# Side-chain replacements in an antibody Fv modelled against a head decoration protein

An arginine, set between an aspartate and a glycine in a helical turn, was the most distinctive residue of the site examined here. The target was a head decoration protein from Desulfovibrionaceae, possibly a single domain of it, and the binder was an antibody Fv. All structures and outcomes were computed, with the effect of each replacement judged from a predicted model of the interface and never measured.

Target sequence: MNGVTTYEKTFVPFLGAHPPLMESVTIASSGAARDLMAGTVLAVVTASGKLKELAPGASDGSQTPTHILAEDCSVPASGDLVAVAYTHCEALDRGLVWPQGITAPQKAAAIAALRDAGIFVTLNQPA

Starting Fv: VH: DVQLQESGPSLVKPSQTLSLTCSVTGDSISNGRWSWIRKFPGNRLEYMGFVFKEDLTNYNPSLKSRISITRDTSKNQYYLDLNSVTTEDTATYYCANHFRSYWGQGTLVTVSA VL: DIVLTQSPATLSVTPGNSVSLSCRASQSVGTSLHWYQQKSHESPRLLIKYTSQRVSGIPSRFSGSGSGTDFTLSINSVETEDFGMYFCQQSRLQQFTFGGGTKLEIK

The two are predicted to dock like this:
Amino acid sequence: MNGVTTYEKTFVPFLGAHPPLMESVTIASSGAARDLMAGTVLAVVTASGKLKELAPGASDGSQTPTHILAEDCSVPASGDLVAVAYTHCEALDRGLVWPQGITAPQKAAAIAALRDAGIFVTLNQPA
Amino acid sequence: DVQLQESGPSLVKPSQTLSLTCSVTGDSISNGRWSWIRKFPGNRLEYMGFVFKEDLTNYNPSLKSRISITRDTSKNQYYLDLNSVTTEDTATYYCANHFRSYWGQGTLVTVSA
Amino acid sequence: DIVLTQSPATLSVTPGNSVSLSCRASQSVGTSLHWYQQKSHESPRLLIKYTSQRVSGIPSRFSGSGSGTDFTLSINSVETEDFGMYFCQQSRLQQFTFGGGTKLEIK
């Protein structure tokens, strides 16, 4: 059972002022070790309930984002990783890590899906 | 193979701005987060901050009022500006990639009158 | 702010013996704790990331363990090239702090 943890006072360049909600999640291994940065957009693979990086062209559920990775982590080649991710927050679009090659329509759809999940991405312009 | 190299003055007077360049080869600074770290006399290390895509930055709160980290992707370089320096800013300055798996060789900057 | 306290400040060892270096955090950092080696006139070198993950190219005599607030870097059968400074560093929520270091020196 994943716990939900509320954090305040984090120095995170992509977070807005609204206090975030977080939970422990399982990030699936993929056969090769990989480092993920805080701010990575994550999605759930429906069959396993495990998370991976957003995959806009997929059909396994990972095409629809659900979380933002809260901390840098290193996913091992095998044996998944328990990590902390935001389930509810305000987020600065340009501070998030989007999948390489995401198209403008795919990104717009992902932002809409995140909003439906309680993650409010702002498309900022510098003041 | 990623290589980072710091360059800039070795001597800066108090109240001036310390300005350094990190030149990166073997990787594009357009991707990832690129950091500055300094080592004081007496072997204390301090993380200063990073620059990320679209010129987003993350600064150590103790330096926030004085620090600027910027980049020029066309030159594959990123920069440190530290304003209003004092002798307490004397240190060896390192650039490093975000996961700190690659570091520059470091450059000693002395702040003295 | 998370403070990392390394002990001992200096550790004298005869080559061939094994040592353990301690890093304690003022509050939990989960497993987001990393170890660096710095020899004279060199830049820091990442040895262990995320508590126990040895970086590619680092000899197997180096290992890391711990969680939460208490972490250990172990060096089995210290070699002469291992002498120098060792630093721990935490990366919890992108608040990066370093420990004060342990000097490993020849006895």
């Amino acid at each position: 059972m994943n716990g939900v943890t509320t954090y305040e006072k984090t120095f995170v360049p992509f977070l807005g002022a609204h206090p975030p909600l977080m939970e422990s999640v399982t990030i699936a291994s993929s056969g090769a070790a990989r480092d993920l940065m805080a701010g990575t957009v994550l999605a759930v693979v429906t069959a396993s309930g495990k998370l991976k990086e957003l995959a806009p062209g997929a059909s396994d559920g990972s095409q629809t984002p659900t979380h933002i990775l809260a901390e840098d982590c290193s996913v091992p080649a095998s044996g998944d990783l328990v990590a902390v991710a935001y389930t509810h927050c305000e987020a600065l679009d340009r501070g998030l890590v989007w999948p390489q090659g995401i198209t403008a329509p795919q990104k717009a759809a992902a932002i809409a899906a995140l909003r439906d999940a309680g993650i409010f991405v702002t498309l900022n312009q510098p003041a | 193979d990623v290589q980072l190299q710091e360059s800039g003055p070795s001597l800066v007077k108090p109240s001036q701005t310390l300005s350094l360049t990190c030149s990166v080869t073997g990787d594009s600074i357009s991707n990832g987060r690129w950091s500055w770290i300094r080592k004081f006399p007496g072997n204390r290390l301090e993380y200063m901050g990073f620059v990320f895509k679209e010129d987003l930055t993350n600064y150590n709160p103790s330096l926030k009022s004085r620090i600027s980290i910027t980049r020029d992707t066309s030159k594959n370089q990123y920069y440190l500006d530290l304003n209003s320096v004092t002798t307490e800013d004397t240190a060896t300055y390192y650039c490093a990639n975000h996961f700190r798996s690659y570091w520059g060789q470091g450059t000693l900057v002395t702040v003295s009158a | 702010d998370i403070v990392l306290t390394q002990s001992p400040a200096t550790l004298s060892v005869t080559p061939g013996n094994s040592v353990s270096l301690s890093c304690r955090a003022s509050q939990s950092v989960g497993t987001s704790l990393h170890w660096y080696q710095q020899k004279s006139h060199e830049s820091p070198r990442l040895l262990i990331k995320y508590t126990s993950q040895r970086v590619s190219g680092i000899p197997s005599r180096f290992s890391g363990s711990g969680s939460g607030t208490d972490f250990t870097l172990s060096i089995n059968s210290v070699e002469t090239e291992d002498f120098g400074m060792y630093f721990c560093q935490q990366s919890r929520l992108q608040q990066f702090t370093f420990g004060g270091g342990t000097k490993l020196e020849i006895k």

Residues are numbered sequentially along each chain, without an antibody numbering scheme. Binder residues are marked heavy or light, and unmarked residues belong to the target.

In the starting model, CDR-H2 lay against the helical residues R94 and G95, while CDR-H1 and CDR-H3 met the loop residue M37. The light chain faced D35 and the stretch from E71 to S74. Each mutant carried one replacement and was compared with the parent, meaning the best design up to that point.

## Light Y50W

Light Y50, in CDR-L2, was replaced with tryptophan. The tyrosine had packed against D72, C73 and S74 and formed a hydrogen bond to the backbone of C73.

The mutant was a better predicted binder and became the parent. The tryptophan covered the same three residues and also reached D35, with both packing and a hydrogen bond. The bond to C73 disappeared, as did the contacts of light L93 with E71 and light Q94 with A38. The broader ring, whose NH can donate to a carboxylate, probably made up for these losses in this setting.

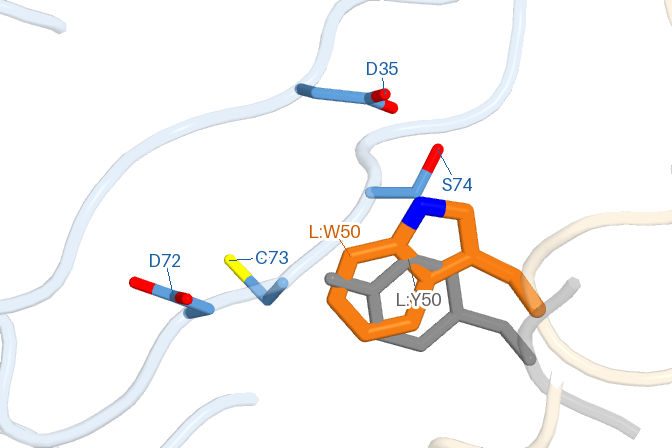
Light Y50W is shown beside D35, D72, C73 and S74, with the old side chain in gray, the new one in orange and target residues in blue. Here and below, any dashes link polar atoms that lie close in one sampled model; the text counts only contacts that most of the models share.

## Heavy G32L

Leucine was introduced at heavy G32, a CDR-H1 residue that only grazed M37.

Predicted affinity was essentially unchanged, and the parent was kept. The leucine made no more than glancing contact with M37 either. Added hydrophobic bulk apparently offered little where it did not settle against the target.

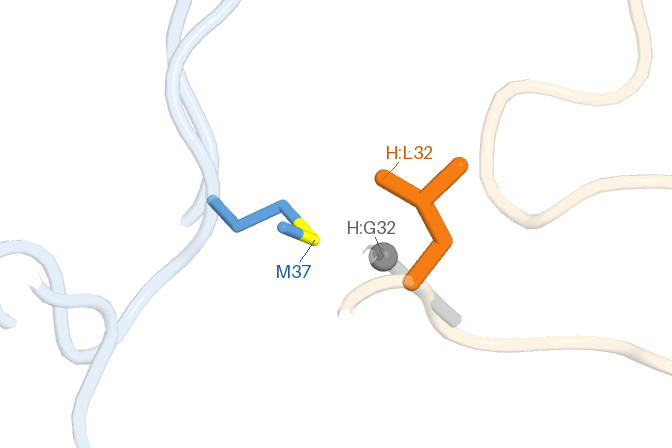
Heavy G32L is shown near target M37.

## Light L93P

Light L93 in CDR-L3, which rested against T10, was changed to proline.

This mutant was expected to bind about as well as the parent and was not adopted. The proline merely brushed F11, and heavy K53 lost its hydrogen bond to the backbone of L96. The leucine's contact with T10 therefore seemed dispensable.

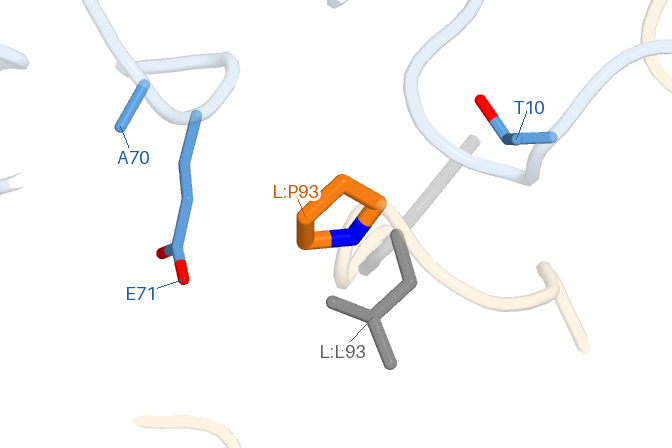
Light L93P is shown with target T10, A70 and E71.

## Light W50L

Light W50 was replaced with leucine. The tryptophan had been hydrogen-bonded to D35 and had lain across D35, D72, C73 and S74.

Predicted binding was far weaker, so tryptophan stayed. The mutant could not be placed reliably on the target, leaving no new contacts to interpret. Leucine has neither a flat ring nor a side-chain hydrogen bond donor, and hydrophobicity alone was probably insufficient on this largely polar surface.

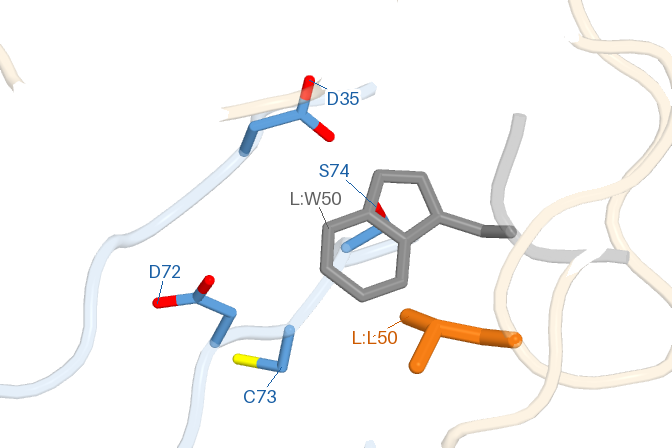
Light W50L is shown with target D35, D72, C73 and S74.

## Heavy L56F

In CDR-H2, heavy L56 packed against P13 and R94. It was exchanged for phenylalanine.

Predicted affinity increased, and the replacement was carried forward. The ring kept both contacts and added F14 and G95, bridging the target's N-terminal loop and its helical turn. Heavy N58 also came to rest on P13, while heavy E54 lay near the similarly charged D93. Proline, phenylalanine and the aliphatic part of arginine all make good partners for an aromatic ring, so fuller nonpolar packing was the likely benefit.

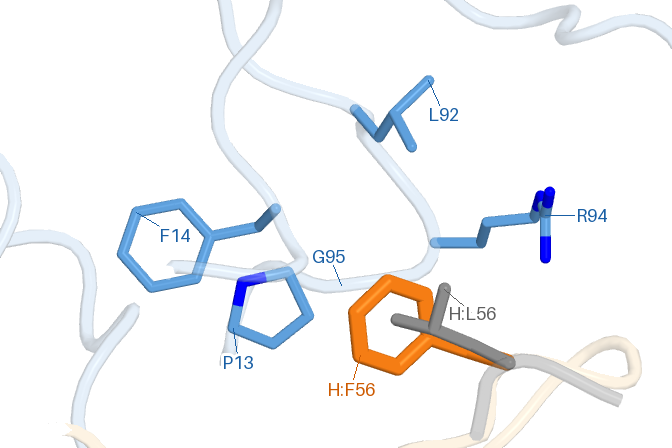
Heavy L56F is shown among target P13, F14, L92, R94 and G95.

## Heavy F52W

Heavy F52, another CDR-H2 residue, lay against G95 and V97 and was replaced with tryptophan.

The result was a much poorer predicted binder, which was set aside. The Fv shifted on the target, and the tryptophan packed against P13 instead. Hydrogen bonds from heavy R33 to the G95 backbone and from heavy K53 to the D93 backbone were lost. Glycine lets a ring approach the main chain closely, and the larger indole probably could not fit that space without displacing its neighbors.

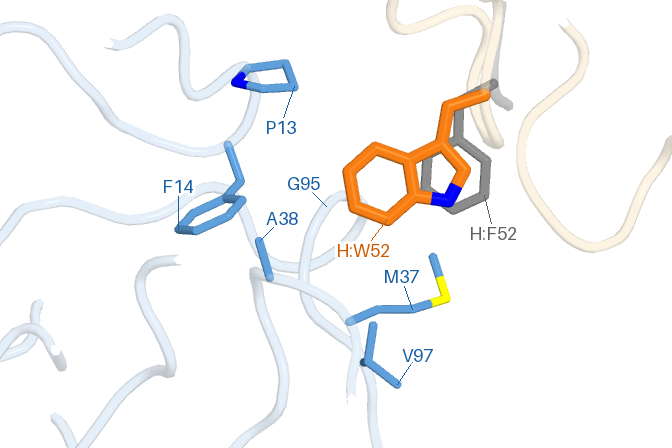
Heavy F52W is shown with target P13, F14, M37, A38, G95 and V97, with the old binder laid onto the new pose.

## Heavy R33H

Histidine was substituted for heavy R33 in CDR-H1. The arginine had packed on M37 and formed hydrogen bonds to the backbones of both A38 and G95.

Predicted affinity decreased sharply, and the arginine was retained. No dependable model of the complex emerged. Arginine's long side chain and multiple donors can join two separate stretches of backbone, a span that the shorter histidine presumably could not cover.

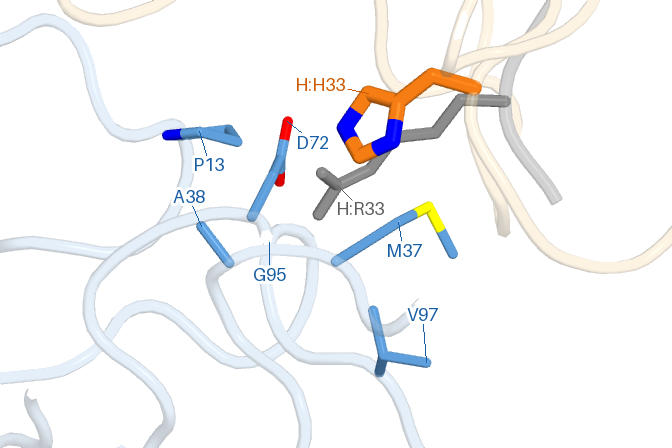
Heavy R33H is shown with target P13, M37, A38, D72, G95 and V97.

## Heavy E54R

Heavy E54 in CDR-H2 packed against R94 while lying close to the negative charge of D93. Replacement with arginine reversed its charge.

The mutant was expected to be a far weaker binder and was dropped. Its position on the target was uncertain, so the cause could only be inferred. Although the change removed a like-charge pairing with D93, it put a positive charge in a region already holding R94, K107 and heavy K53. One apparently unfavorable pair was a poor guide to the electrostatics of the whole neighborhood.

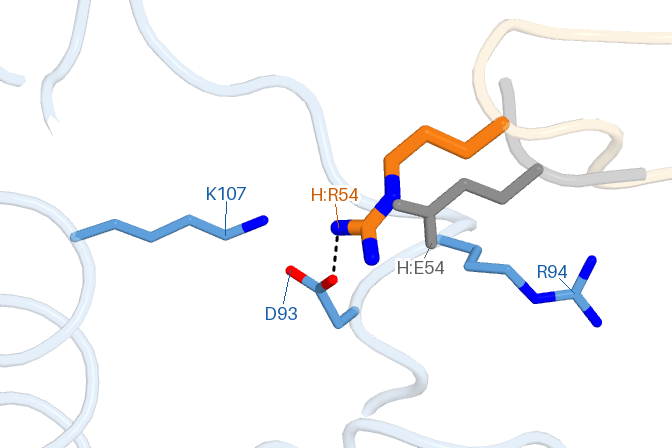
Heavy E54R is shown with target D93, R94 and K107.

## Light K49G

Light K49, a framework residue just before CDR-L2, formed a salt bridge with D35. It was changed to glycine.

Predicted binding became much weaker, with no trustworthy pose, and the parent stood. Loss of the salt bridge was the simplest explanation. Glycine also makes the backbone more flexible and might have unsettled the adjoining loop, and this mutant could not separate the two effects.

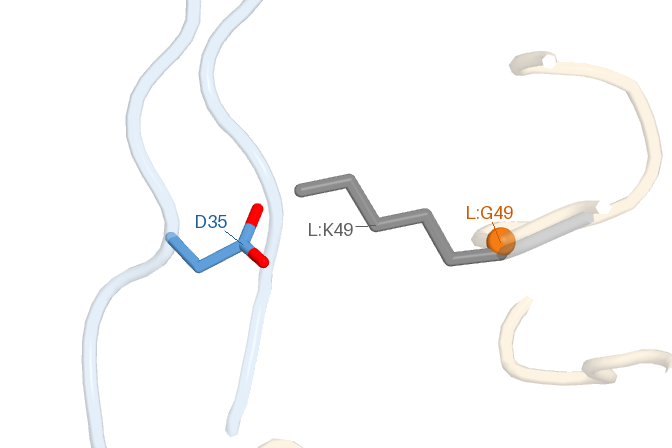
Light K49G is shown beside target D35, with the mutant laid onto the parent's pose.

## Heavy K53Q

Glutamine replaced heavy K53 in CDR-H2. The lysine had formed hydrogen bonds to the backbones of D93 and L96 and packed on R94, though it lay near the positive K107.

This was a poorer predicted binder, and lysine was kept. The glutamine made only marginal contact with R94, and the Fv moved. Heavy R33 gave up its bonds to A38 and G95 for a salt bridge with D72, while heavy F52 met M37 and light Q94 met P13. The lysine's ammonium group, able to donate to several carbonyls at once, had probably helped hold the original pose.

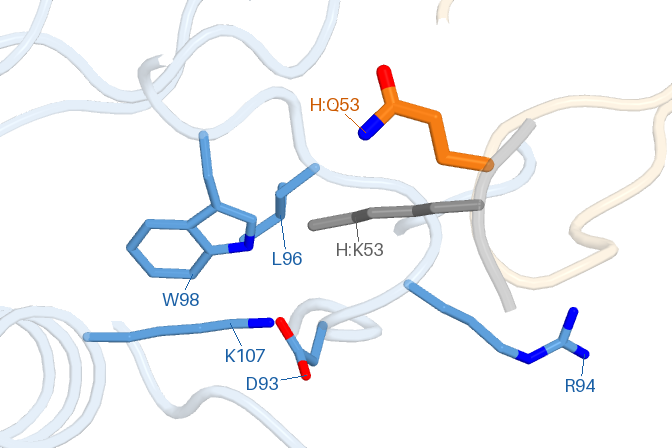
Heavy K53Q is shown with target D93, R94, L96, W98 and K107.

## Light W50Y

Light W50 was returned to tyrosine, now in a parent containing heavy F56. The tryptophan had covered D35, D72, C73 and S74, with a hydrogen bond to D35.

Predicted binding was stronger, and this mutant became the parent. Tyrosine again packed along D72 to S74 and bonded to the C73 backbone, while heavy F99 lost contact with D72. The order of the two aromatic residues had thus reversed since heavy L56F was introduced. The contacts did not explain the reversal, which suggested that both rings suited the site and that the preference depended on the rest of the interface.

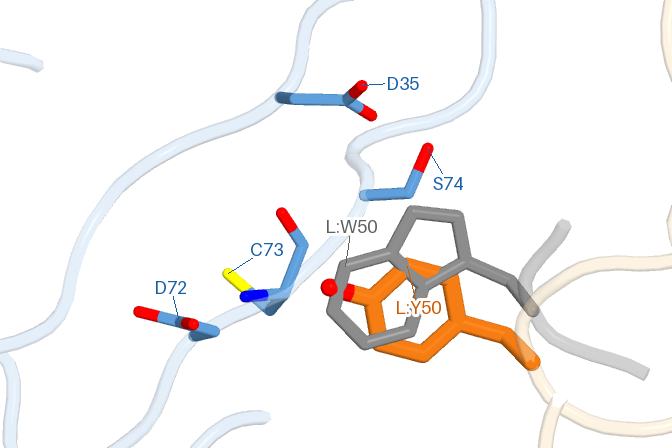
Light W50Y is shown with target D35, D72, C73 and S74.

## Heavy F56Y

Heavy F56, which in this parent touched P13, F14, L92, R94 and G95, was replaced with tyrosine.

Predicted affinity decreased, so phenylalanine remained. The tyrosine formed hydrogen bonds to the backbones of P13 and F14 and kept most of the packing, but no longer touched L92. Burying a hydroxyl requires stripping away its water, and in this rather nonpolar pocket the new bonds may not have repaid that cost.

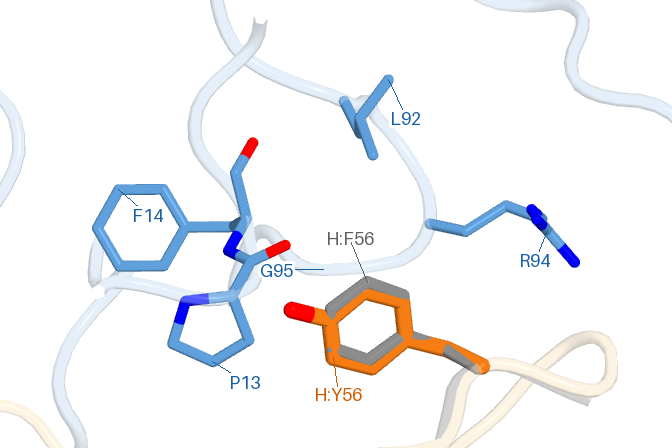
Heavy F56Y is shown among target P13, F14, L92, R94 and G95.

## Heavy K53P

Proline was placed at heavy K53, where the lysine now formed hydrogen bonds to the backbones of D93, R94 and L96.

The mutant was expected to be a much weaker binder and was not kept. Proline made none of these bonds and scarcely reached R94. New contacts of heavy F99 with D72, light L93 with E71 and light Q94 with A38 did not compensate. As with glutamine, the backbone bonds were missing, and proline's rigidity may also have strained CDR-H2.

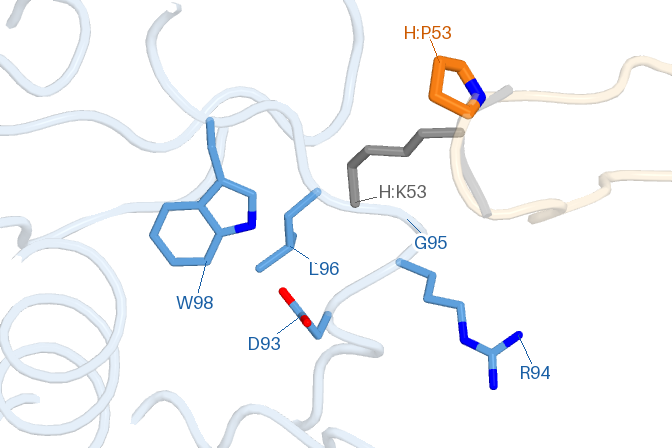
Heavy K53P is shown with target D93, R94, G95, L96 and W98.

## Light Q95R

Light Q95 in CDR-L3 had no consistent contact with the target. It was replaced with arginine.

The mutant proved a better predicted binder and took over as the parent. The arginine packed against F11, and neighboring light Q94 gained a hydrogen bond to D72. The longer side chain probably helped by reaching the aromatic ring, possibly through a cation–π interaction, although the neighbor's new bond could have contributed too.

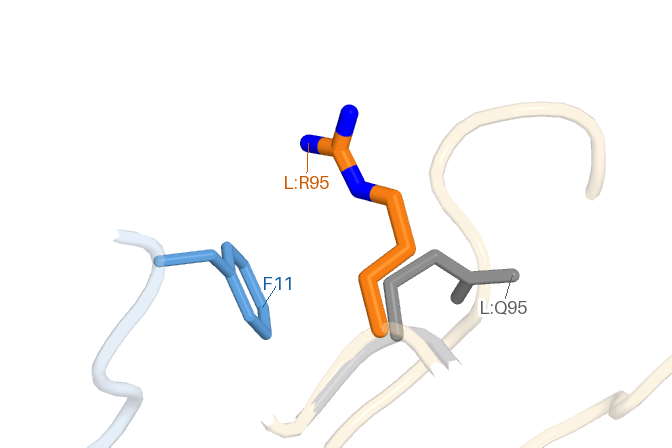
Light Q95R is shown beside target F11.

## Light Y50I

Isoleucine was substituted for light Y50, which lay along D72, C73 and S74 and bonded to the C73 backbone.

Predicted binding was weaker, and the parent was unchanged. Isoleucine only skimmed the three residues. Light S32 gained a hydrogen bond to E71, and light K49 and light Q53 made new contacts with S74, but the bonds from heavy K53 to L96 and light Q94 to D72 were lost. A branched aliphatic side chain again seemed a poor substitute for a ring, though the contacts did not show why isoleucine fared less badly than leucine had.

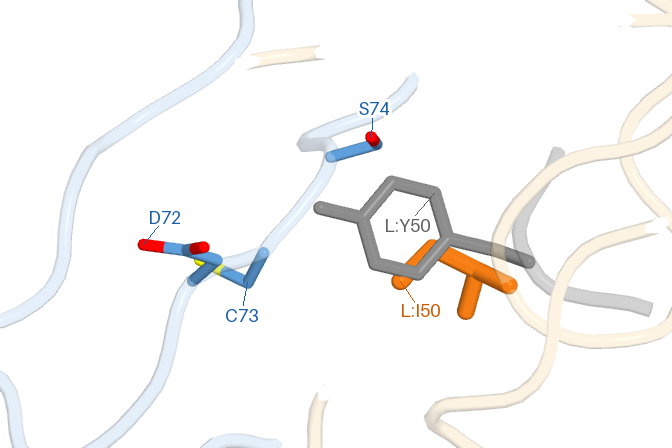
Light Y50I is shown with target D72, C73 and S74.

## Light Y50D

Light Y50, with the same packing on D72 to S74 and the same bond to C73, was changed to aspartate.

Predicted affinity decreased greatly, and tyrosine was retained. The aspartate formed hydrogen bonds to the side chain and backbone of S74, which light K49 and light Q53 also engaged, but the ring's packing was gone. A carboxylate near D35 and D72 probably added charge repulsion to that loss.

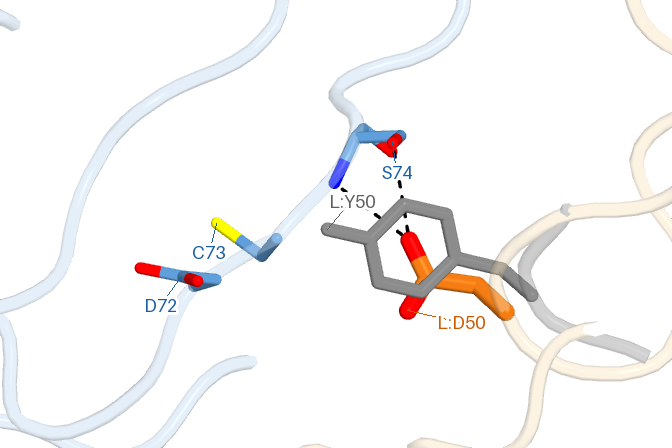
Light Y50D is shown with target D72, C73 and S74.

## The resulting design

The best design overall was the mutant produced by light Q95R.

Final Fv: VH: DVQLQESGPSLVKPSQTLSLTCSVTGDSISNGRWSWIRKFPGNRLEYMGFVFKEDFTNYNPSLKSRISITRDTSKNQYYLDLNSVTTEDTATYYCANHFRSYWGQGTLVTVSA VL: DIVLTQSPATLSVTPGNSVSLSCRASQSVGTSLHWYQQKSHESPRLLIKYTSQRVSGIPSRFSGSGSGTDFTLSINSVETEDFGMYFCQQSRLQRFTFGGGTKLEIK

It differed from the start only by heavy L56F and light Q95R, since light position 50 had returned to tyrosine. It was a far better predicted binder than the starting Fv, and its interface was modelled with confidence.

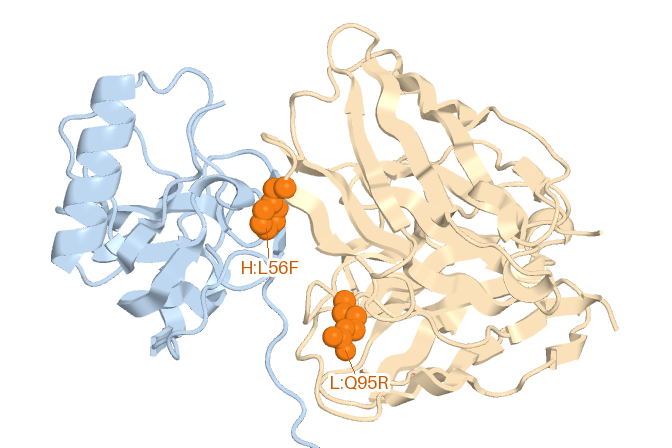
The final complex is shown with the target in pale blue, the binder in pale orange and the side chains that differ from the start as orange spheres.

## What the target wants from a binder

Around the helical turn, the predictions favored long, positively charged hydrogen bond donors directed at the target's backbone. Heavy R33 linked A38 with G95, and heavy K53 engaged D93, R94 and L96. Beside them, phenylalanine was preferred both at heavy 52, against G95 to V97, and at heavy 56, among P13, F14, R94 and G95.

On the light chain, the predictions favored lysine at 49 for the salt bridge with D35, arginine at 95 to reach F11, and an aromatic ring at 50 to cover D72 to S74, with tyrosine preferred once heavy F56 was present. Heavy H98 and heavy F99 on M37, and light R92 paired with E71, also contributed contacts but were never varied. Heavy 32 and light 93 each tolerated the one replacement tried.

The predictions argued against shortening the basic side chains at heavy 33, heavy 53 and light 49, enlarging the ring at heavy 52, or adding a hydroxyl at heavy 56. They also disfavored arginine at heavy 54 and aliphatic or acidic residues at light 50. New hydrogen bonds did not improve predicted binding when they came at the expense of a ring's close fit.